# Antibody Fv design review: an arginine-rich site on YedL

An arginine on a strand of the putative N-acetyltransferase YedL from Bordetella is the most distinctive residue of this site, surrounded in the starting complex by acidic and polar side chains of an antibody Fv. All structures and binding outcomes here are computed predictions, not laboratory measurements.

Target sequence: MLASFYELRGCLALAAPRLQLTQPPTLGAATVVSSQGNTGGSGGCGYIATPVSQIIYKADKTGRDTVTWTVRYQARDRAPETGSANIVVLP

Starting Fv: VH: EVQLVESGGGLVQPGRSLRLSCTASGFTLSGSGNDWVRQAPGKGLEWVAEIITYGGVSHTEYAESVKGRFTISRDDSKSIVYLQMNSLRTEDTALYYCTREQYAPPDSPNLQLFDVWGKGTTVTVSS VL: DIQMTQSPSSVSASVGDRVTITCRASQSVSNSLNWYQQKPGKAPKLLIYKASNLQSGVPSRFSGSGSGTDFTLTISSLQPEDFASYFCQQELTIPTTFGGGTKVEME

Folding the sequences together gives this model.
Amino acid sequence: MLASFYELRGCLALAAPRLQLTQPPTLGAATVVSSQGNTGGSGGCGYIATPVSQIIYKADKTGRDTVTWTVRYQARDRAPETGSANIVVLP
Amino acid sequence: EVQLVESGGGLVQPGRSLRLSCTASGFTLSGSGNDWVRQAPGKGLEWVAEIITYGGVSHTEYAESVKGRFTISRDDSKSIVYLQMNSLRTEDTALYYCTREQYAPPDSPNLQLFDVWGKGTTVTVSS
Amino acid sequence: DIQMTQSPSSVSASVGDRVTITCRASQSVSNSLNWYQQKPGKAPKLLIYKASNLQSGVPSRFSGSGSGTDFTLTISSLQPEDFASYFCQQELTIPTTFGGGTKVEME
Repeated sequence: MLASFYELRGCLALAAPRLQLTQPPTLGAATVVSSQGNTGGSGGCGYIATPVSQIIYKADKTGRDTVTWTVRYQARDRAPETGSANIVVLP
Repeated sequence: EVQLVESGGGLVQPGRSLRLSCTASGFTLSGSGNDWVRQAPGKGLEWVAEIITYGGVSHTEYAESVKGRFTISRDDSKSIVYLQMNSLRTEDTALYYCTREQYAPPDSPNLQLFDVWGKGTTVTVSS
Repeated sequence: DIQMTQSPSSVSASVGDRVTITCRASQSVSNSLNWYQQKPGKAPKLLIYKASNLQSGVPSRFSGSGSGTDFTLTISSLQPEDFASYFCQQELTIPTTFGGGTKVEME
């Protein structure tokens, strides 16, 4: 798993953020999956089950790879974010 | 009734400019994203541009074929989405659709789904 | 960019037939695959999102399946109002891209 994202409004779990790849990998495949996660009680909200969006990388070849993406949240006052991962696939 | 209506298409020579307009009614633009999607004669659909506004700041994306030449913008107070098309080429000839990206309630995923489409406006770029 | 290839380009069918349309991606798009219906002179209409989820108001005779690179839209029993063109769209990677379409026409 390269990354995992969720969104709360206060203590209310919102739908998982929208992830889109801007630069797909060349030495493997990246997938965006939905799953369920938990916040672990941090931030004064107690234990919150929340949907998450995840980026999963599966390597096909050895070498150096790069994946970049955008994250878009449900909250209308929250700007989109960009992210990247540099991956070294060992033999 | 939720509607999008495009206008501003026409016949232009290569190298010239056009500005397309898309008027929205029946919903609030600030709560959704908007896109332009085009369809060349006898061809499939091609996504052109996206605009989403967060906290008064606009975020845009463009197809590589139009990057640097086309600009998407939005005036939420007038409920209008624009596509400024500069340095037009013959390969830009198409029917241009304005779309709304599905605005999802907080418990539903926010996907790049085009749930409202206009009827399109035709742009022909020819000598 | 991820290329989307639809097949067949057209199909002739009768009311009541089972119609199957396929969409193939040049790279994995996970389940980030949507289907649209477009009737002549009309704008496209969303049918299915995330490969298999039926949009509100779409009849249950429409179904989608697949993941990765191979996807199928199925109409279990064709109705007169289903004669139209159908397009797939991948949204895993920017730019979002569409298949070339499949025209379903009366035999």

Numbering is sequential along each chain, and binder residues are marked VH or VL. The arginine, target R18, faces VH, as do target R72 and R76, while VL lies along the strand carrying target Q20 and L21.

## Step 1: VH G33S

VH G33S, in CDR-H1, is expected to reduce affinity. The glycine makes no stable target contact, yet with serine the complex cannot be placed reliably. The contacts do not explain this, though there may be little room for a side chain. The starting design remains the running best.

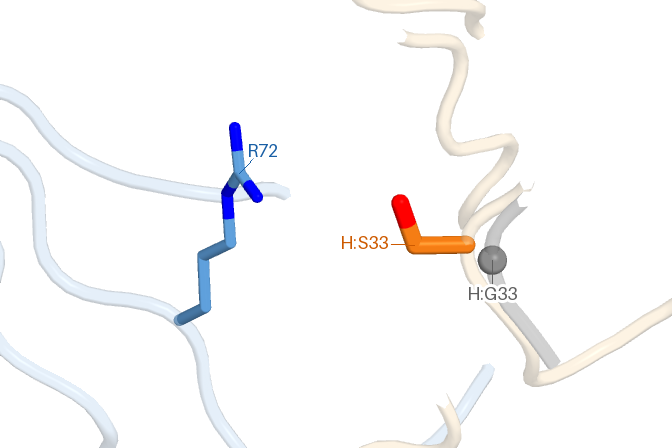
VH G33S is overlaid on the earlier pose near target R72, with the old side chain gray, the new one orange and target residues blue. Throughout, dashed lines are the polar contacts of just the one model drawn; the discussion ignores those that don't recur across predictions.

## Step 2: VH G55Q and Y103D

Together, VH G55Q in CDR-H2 and VH Y103D in CDR-H3 come out ahead in the prediction, and both enter the running best. The tyrosine rests against target R76, whereas the aspartate forms a salt bridge with it, a natural match for a basic surface. The glutamine gives up glycine's backbone hydrogen bond to target R76 and only grazes D77, while VH Y54 loses contact with target P80. This step alone cannot divide the credit.

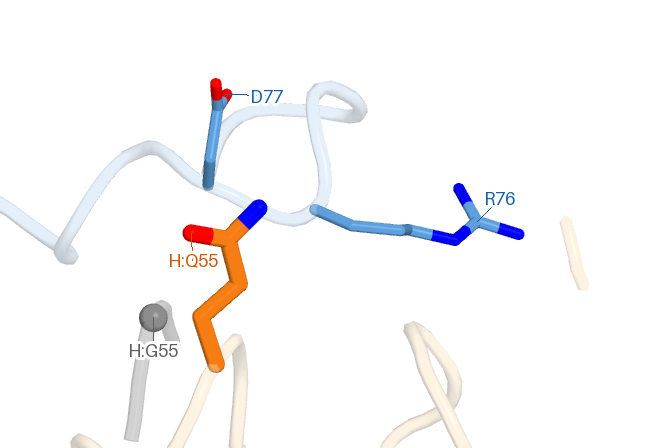
VH G55Q is shown with target R76 and D77.

## Step 3: VH Q55G

Restoring glycine with VH Q55G is a predicted loss, so glutamine stays. Glycine brushes target R76 and D77, and VH Y54 regains target P80, but VH N110 and Q112 stop packing against target R18. Because VH D103 is retained, this isolates a benefit from the glutamine, perhaps through how the loops sit, since its own contact is faint.

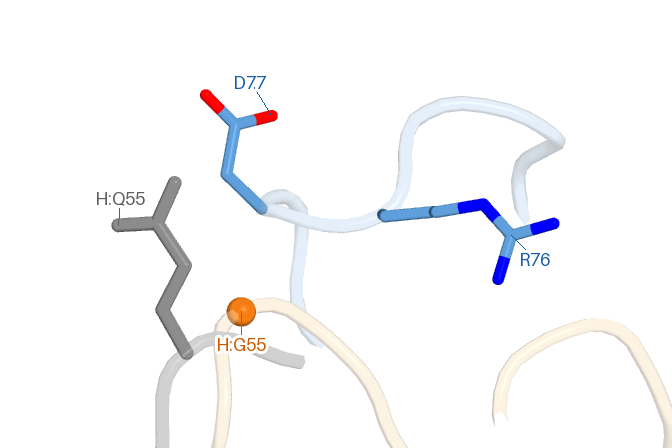
VH Q55G appears beside target R76 and D77.

## Step 4: VH N110H

Predicted binding is reduced by VH N110H in CDR-H3, and the change is dropped. Asparagine lies against target P17 and R18; histidine instead packs and hydrogen-bonds with target Q74. Packing also disappears between VH H59 and target A79, VH Q112 and target R18, and VL S30 and target T31. The new bonds apparently fail to repay those losses.

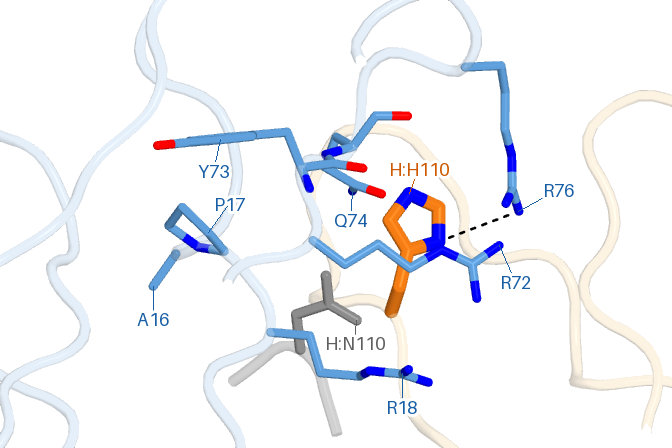
VH N110H is drawn among target residues including P17, R18 and Q74.

## Step 5: VH Q112H

VH Q112H, also in CDR-H3, is expected to hurt badly. Glutamine sits against target R18 and Q20 and hydrogen-bonds to the latter, while histidine leaves the binding mode uncertain. A rigid ring probably cannot reproduce the reach of the flexible amide side chain, which is kept.

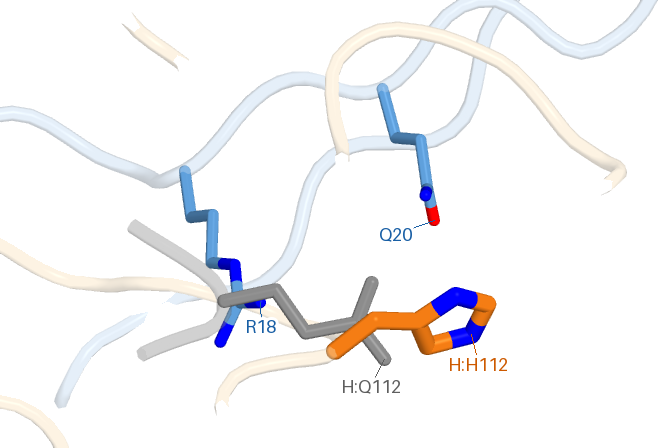
VH Q112H is shown with target R18 and Q20.

## Step 6: VL K50G

VL K50G in CDR-L2 brings a large predicted loss and is set aside. The lysine has no persistent target contact in the running best, so contacts do not explain why the glycine variant lacks a dependable pose. Greater loop flexibility is one possibility.

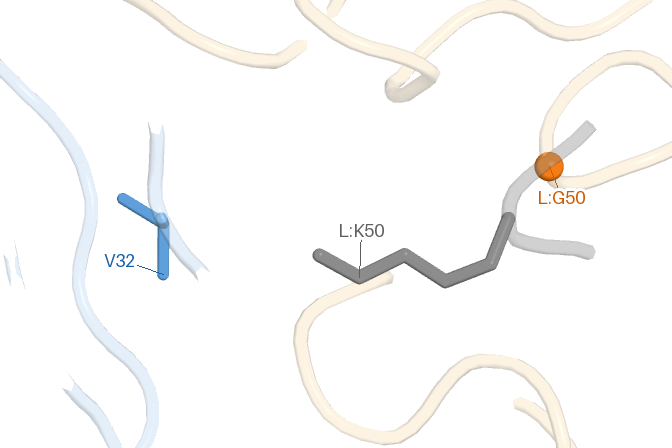
VL K50G appears near target V32.

## Step 7: VL S30L

With VL S30L in CDR-L1, the design comes out far behind in the prediction. Serine fits against target T31, whereas leucine yields no trustworthy placement. A bulky hydrophobic group may crowd this strand, and serine stays.

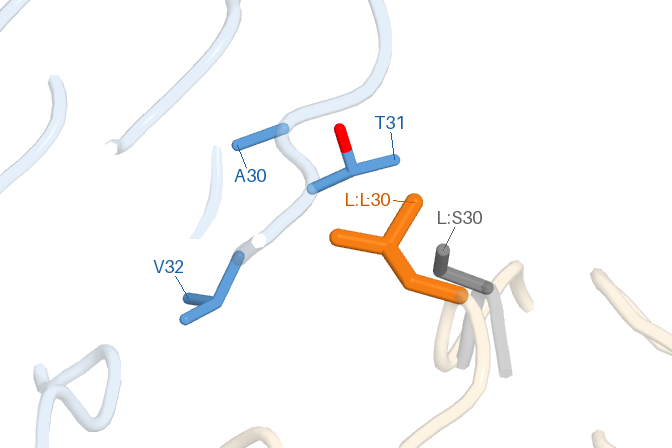
VL S30L is overlaid on the earlier pose beside target A30, T31 and V32.

## Step 8: VH A104P

VH A104P in CDR-H3 is expected to enhance affinity and joins the running best. Alanine offers a backbone hydrogen bond to target Q74; proline packs against both A15 and Q74. Meanwhile, VH Y54 trades target D77 for A75. The proline ring plausibly adds contact surface while stiffening the loop in a useful shape.

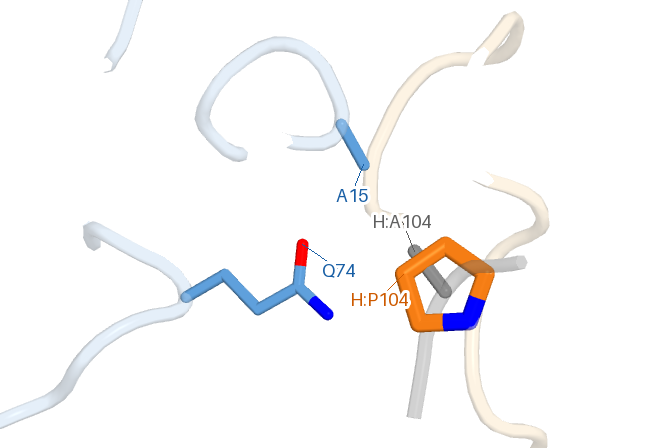
VH A104P is drawn with target A15 and Q74.

## Step 9: VL I94Y

Predicted binding is sharply reduced by VL I94Y in CDR-L3, so isoleucine is retained. It leans on target Q20 and shares a backbone hydrogen bond with target L21. With tyrosine, no convincing arrangement emerges, suggesting that the larger ring disturbs this close approach of the main chains.

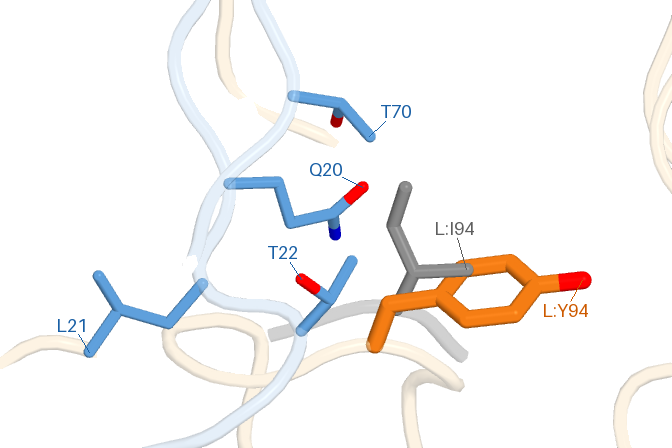
VL I94Y is shown with target Q20, L21, T22 and T70.

## Step 10: VL T93I

The neighboring change, VL T93I, is a predicted gain and is carried forward. Threonine contacts target L21, while isoleucine reaches both L21 and P24. Replacing a hydroxyl with hydrocarbon probably suits this nonpolar patch. Elsewhere, VH N110 gains a hydrogen bond to target R18, while packing fades between VH Y54 and target A75 and between VH P109 and target S34.

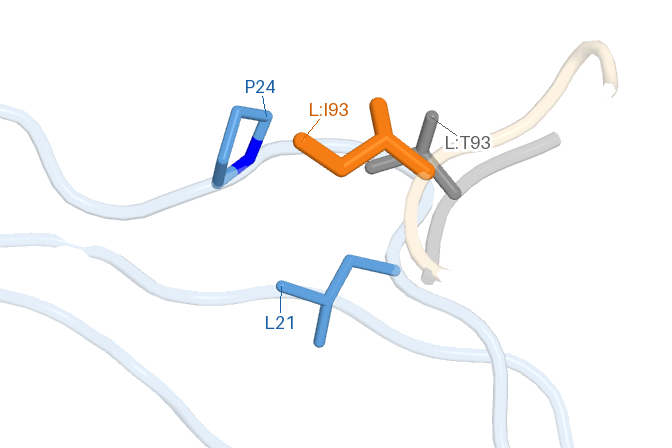
VL T93I appears beside target L21 and P24.

## Step 11: VH E50M

VH E50M in CDR-H2 is expected to reduce affinity greatly and is not kept. Glutamate forms salt bridges with target R18 and R72; neutral methionine merely skims R72. VH P104 also loses its packing against target Q74, and VH N110 against target P17, although VH Y54 picks up target D77. The missing negative charge is the likeliest cause.

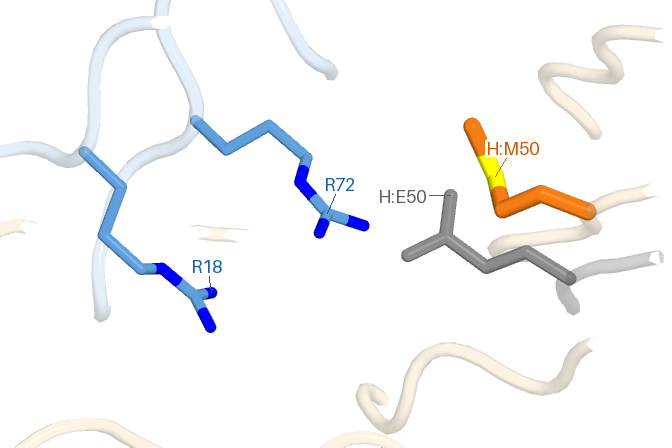
VH E50M is drawn with target R18 and R72.

## Step 12: VH Y54F and L111K

Pairing VH Y54F in CDR-H2 with VH L111K in CDR-H3 gives a large predicted loss, and neither is adopted. Tyrosine covers target R76, R78, A79 and P80, but phenylalanine meets only R76 and D77. Leucine's backbone hydrogen bond to target R18 gives way to a glancing lysine contact, and VH N110 loses its hydrogen bond to that arginine. Either the missing hydroxyl or a positive charge near the arginine could be responsible.

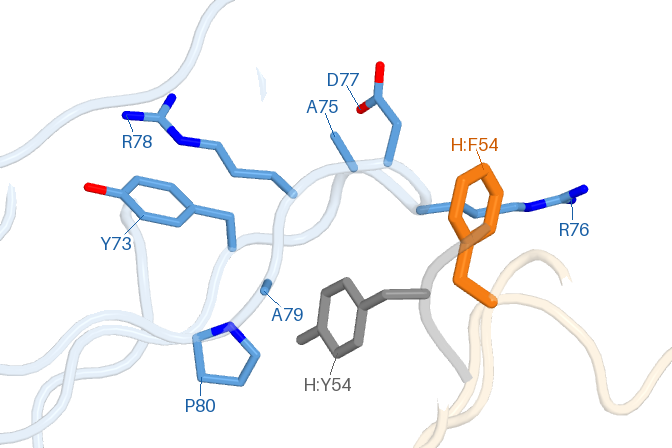
VH Y54F is shown with target Y73 and A75 through P80.

## Step 13: VH E101S and L111T

The CDR-H3 changes VH E101S and L111T fall far behind in the prediction, leaving the running best as it is. The glutamate forms salt bridges with target R18 and R72, and the leucine backbone bonds to R18; the variant has no reliable pose. Loss of charge is a plausible cause, but threonine's effect cannot be separated from it.

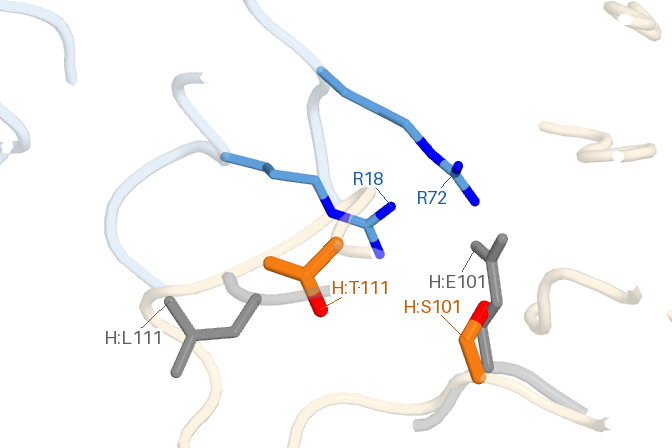
VH E101S and L111T are overlaid on the earlier pose near target R18 and R72.

## Step 14: VH Q55D and P105V

VH Q55D in CDR-H2 and VH P105V in CDR-H3 are together expected to hurt considerably, and both are discarded. In the running best, the glutamine now makes a backbone hydrogen bond with target R76 and lies against D77, while the proline lightly touches target A15. Neither replacement holds a lasting contact. Aspartate may be repelled by target D77, or valine may loosen the loop.

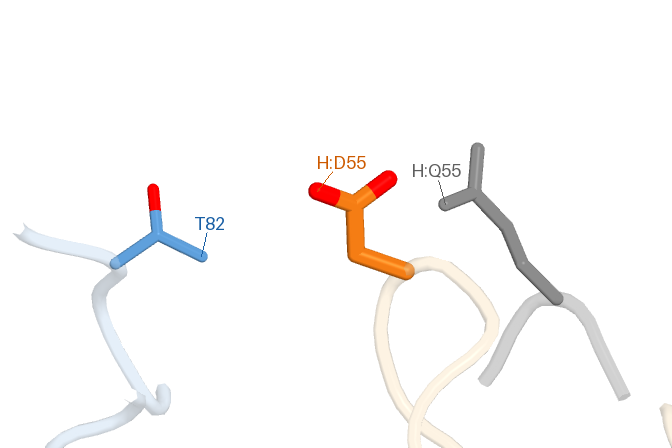
VH Q55D is shown near target T82, with the old binder overlaid on the new pose.

## Step 15: VH P109G

Predicted binding is much reduced by VH P109G in CDR-H3, so proline remains. Both residues make only slight contact, proline with target A16 and S34, glycine with A15 and A16. Although the VH S108 backbone gains a hydrogen bond to target S34, VH N110 and L111 lose theirs to target R18, and VH P104 stops packing against target Q74. The proline seems to work by positioning its neighbors.

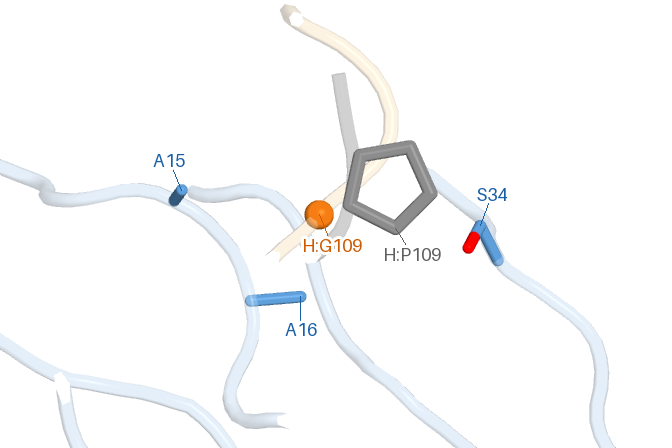
VH P109G appears with target A15, A16 and S34.

## Step 16: VH N110P

VH N110P produces a large predicted loss and is not carried forward. Asparagine bonds backbone to backbone with target A16, packs against P17 and R18, and hydrogen-bonds to R18. With proline the Fv adopts another pose, in which this residue's backbone bonds to target R76. Proline lacks both a backbone NH and a polar side chain, which likely undoes the original fit.

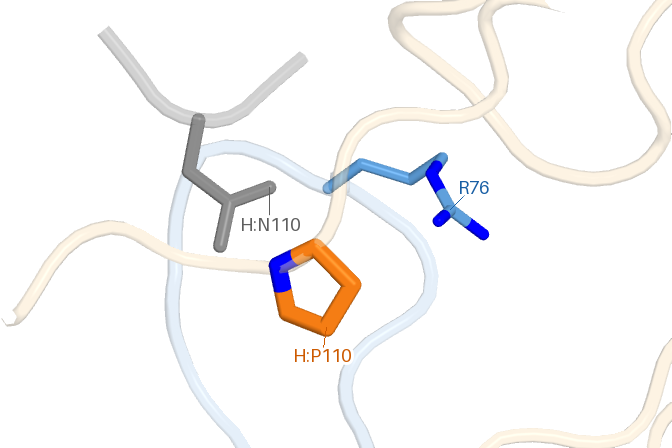
VH N110P is shown near target R76, with the old binder overlaid on the new pose.

## The resulting design and what the site favors

The overall best is the design from step 10, carrying VH G55Q, Y103D and A104P with VL T93I. It comes out far ahead of the start in the prediction, with a confidently modelled interface.

Final Fv: VH: EVQLVESGGGLVQPGRSLRLSCTASGFTLSGSGNDWVRQAPGKGLEWVAEIITYQGVSHTEYAESVKGRFTISRDDSKSIVYLQMNSLRTEDTALYYCTREQDPPPDSPNLQLFDVWGKGTTVTVSS VL: DIQMTQSPSSVSASVGDRVTITCRASQSVSNSLNWYQQKPGKAPKLLIYKASNLQSGVPSRFSGSGSGTDFTLTISSLQPEDFASYFCQQELIIPTTFGGGTKVEME

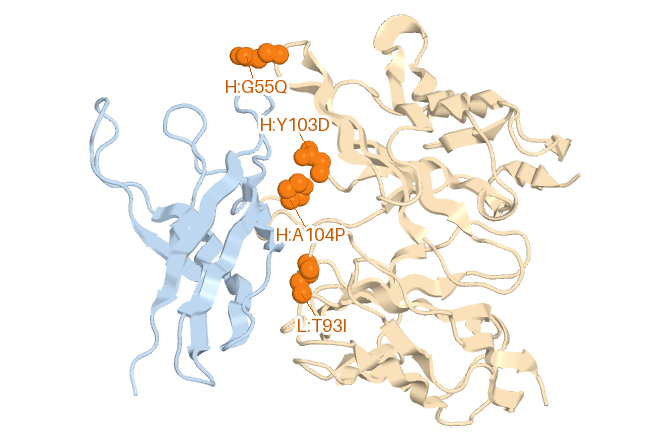
The whole final complex shows the target in pale blue and the binder in pale orange, with side chains that differ from the start as orange spheres.

The predictions favor acidic side chains facing target R18 and R72: glutamate at VH 50 and, on less direct evidence, at VH 101. Around them, the amides of VH N110 and Q112 hydrogen-bond to target R18 and Q20 respectively, and prolines at VH 104 and 109 appear to hold CDR-H3 in shape. Along the target loop from Q74 to P80, the favored design uses aromatic VH Y54 and neutral VH Q55. VH D103 ends up hydrogen-bonded to target Q74, though its separate contribution is untested.

On VL, the predictions favor a hydrophobic side chain at 93 against target L21 and P24, with VL L92 and I94 pairing their backbones with target L21. They also favor keeping VL S30 small and retaining VL K50, which hydrogen-bonds to the backbone of target V32 in the final model.

The changes to avoid, as predicted, are removing negative charge near the target arginines, adding bulk at VH 33, VL 30 or VL 94, placing glycine at VH 55, VH 109 or VL 50, and exchanging the amides at VH 110 and 112 for rings.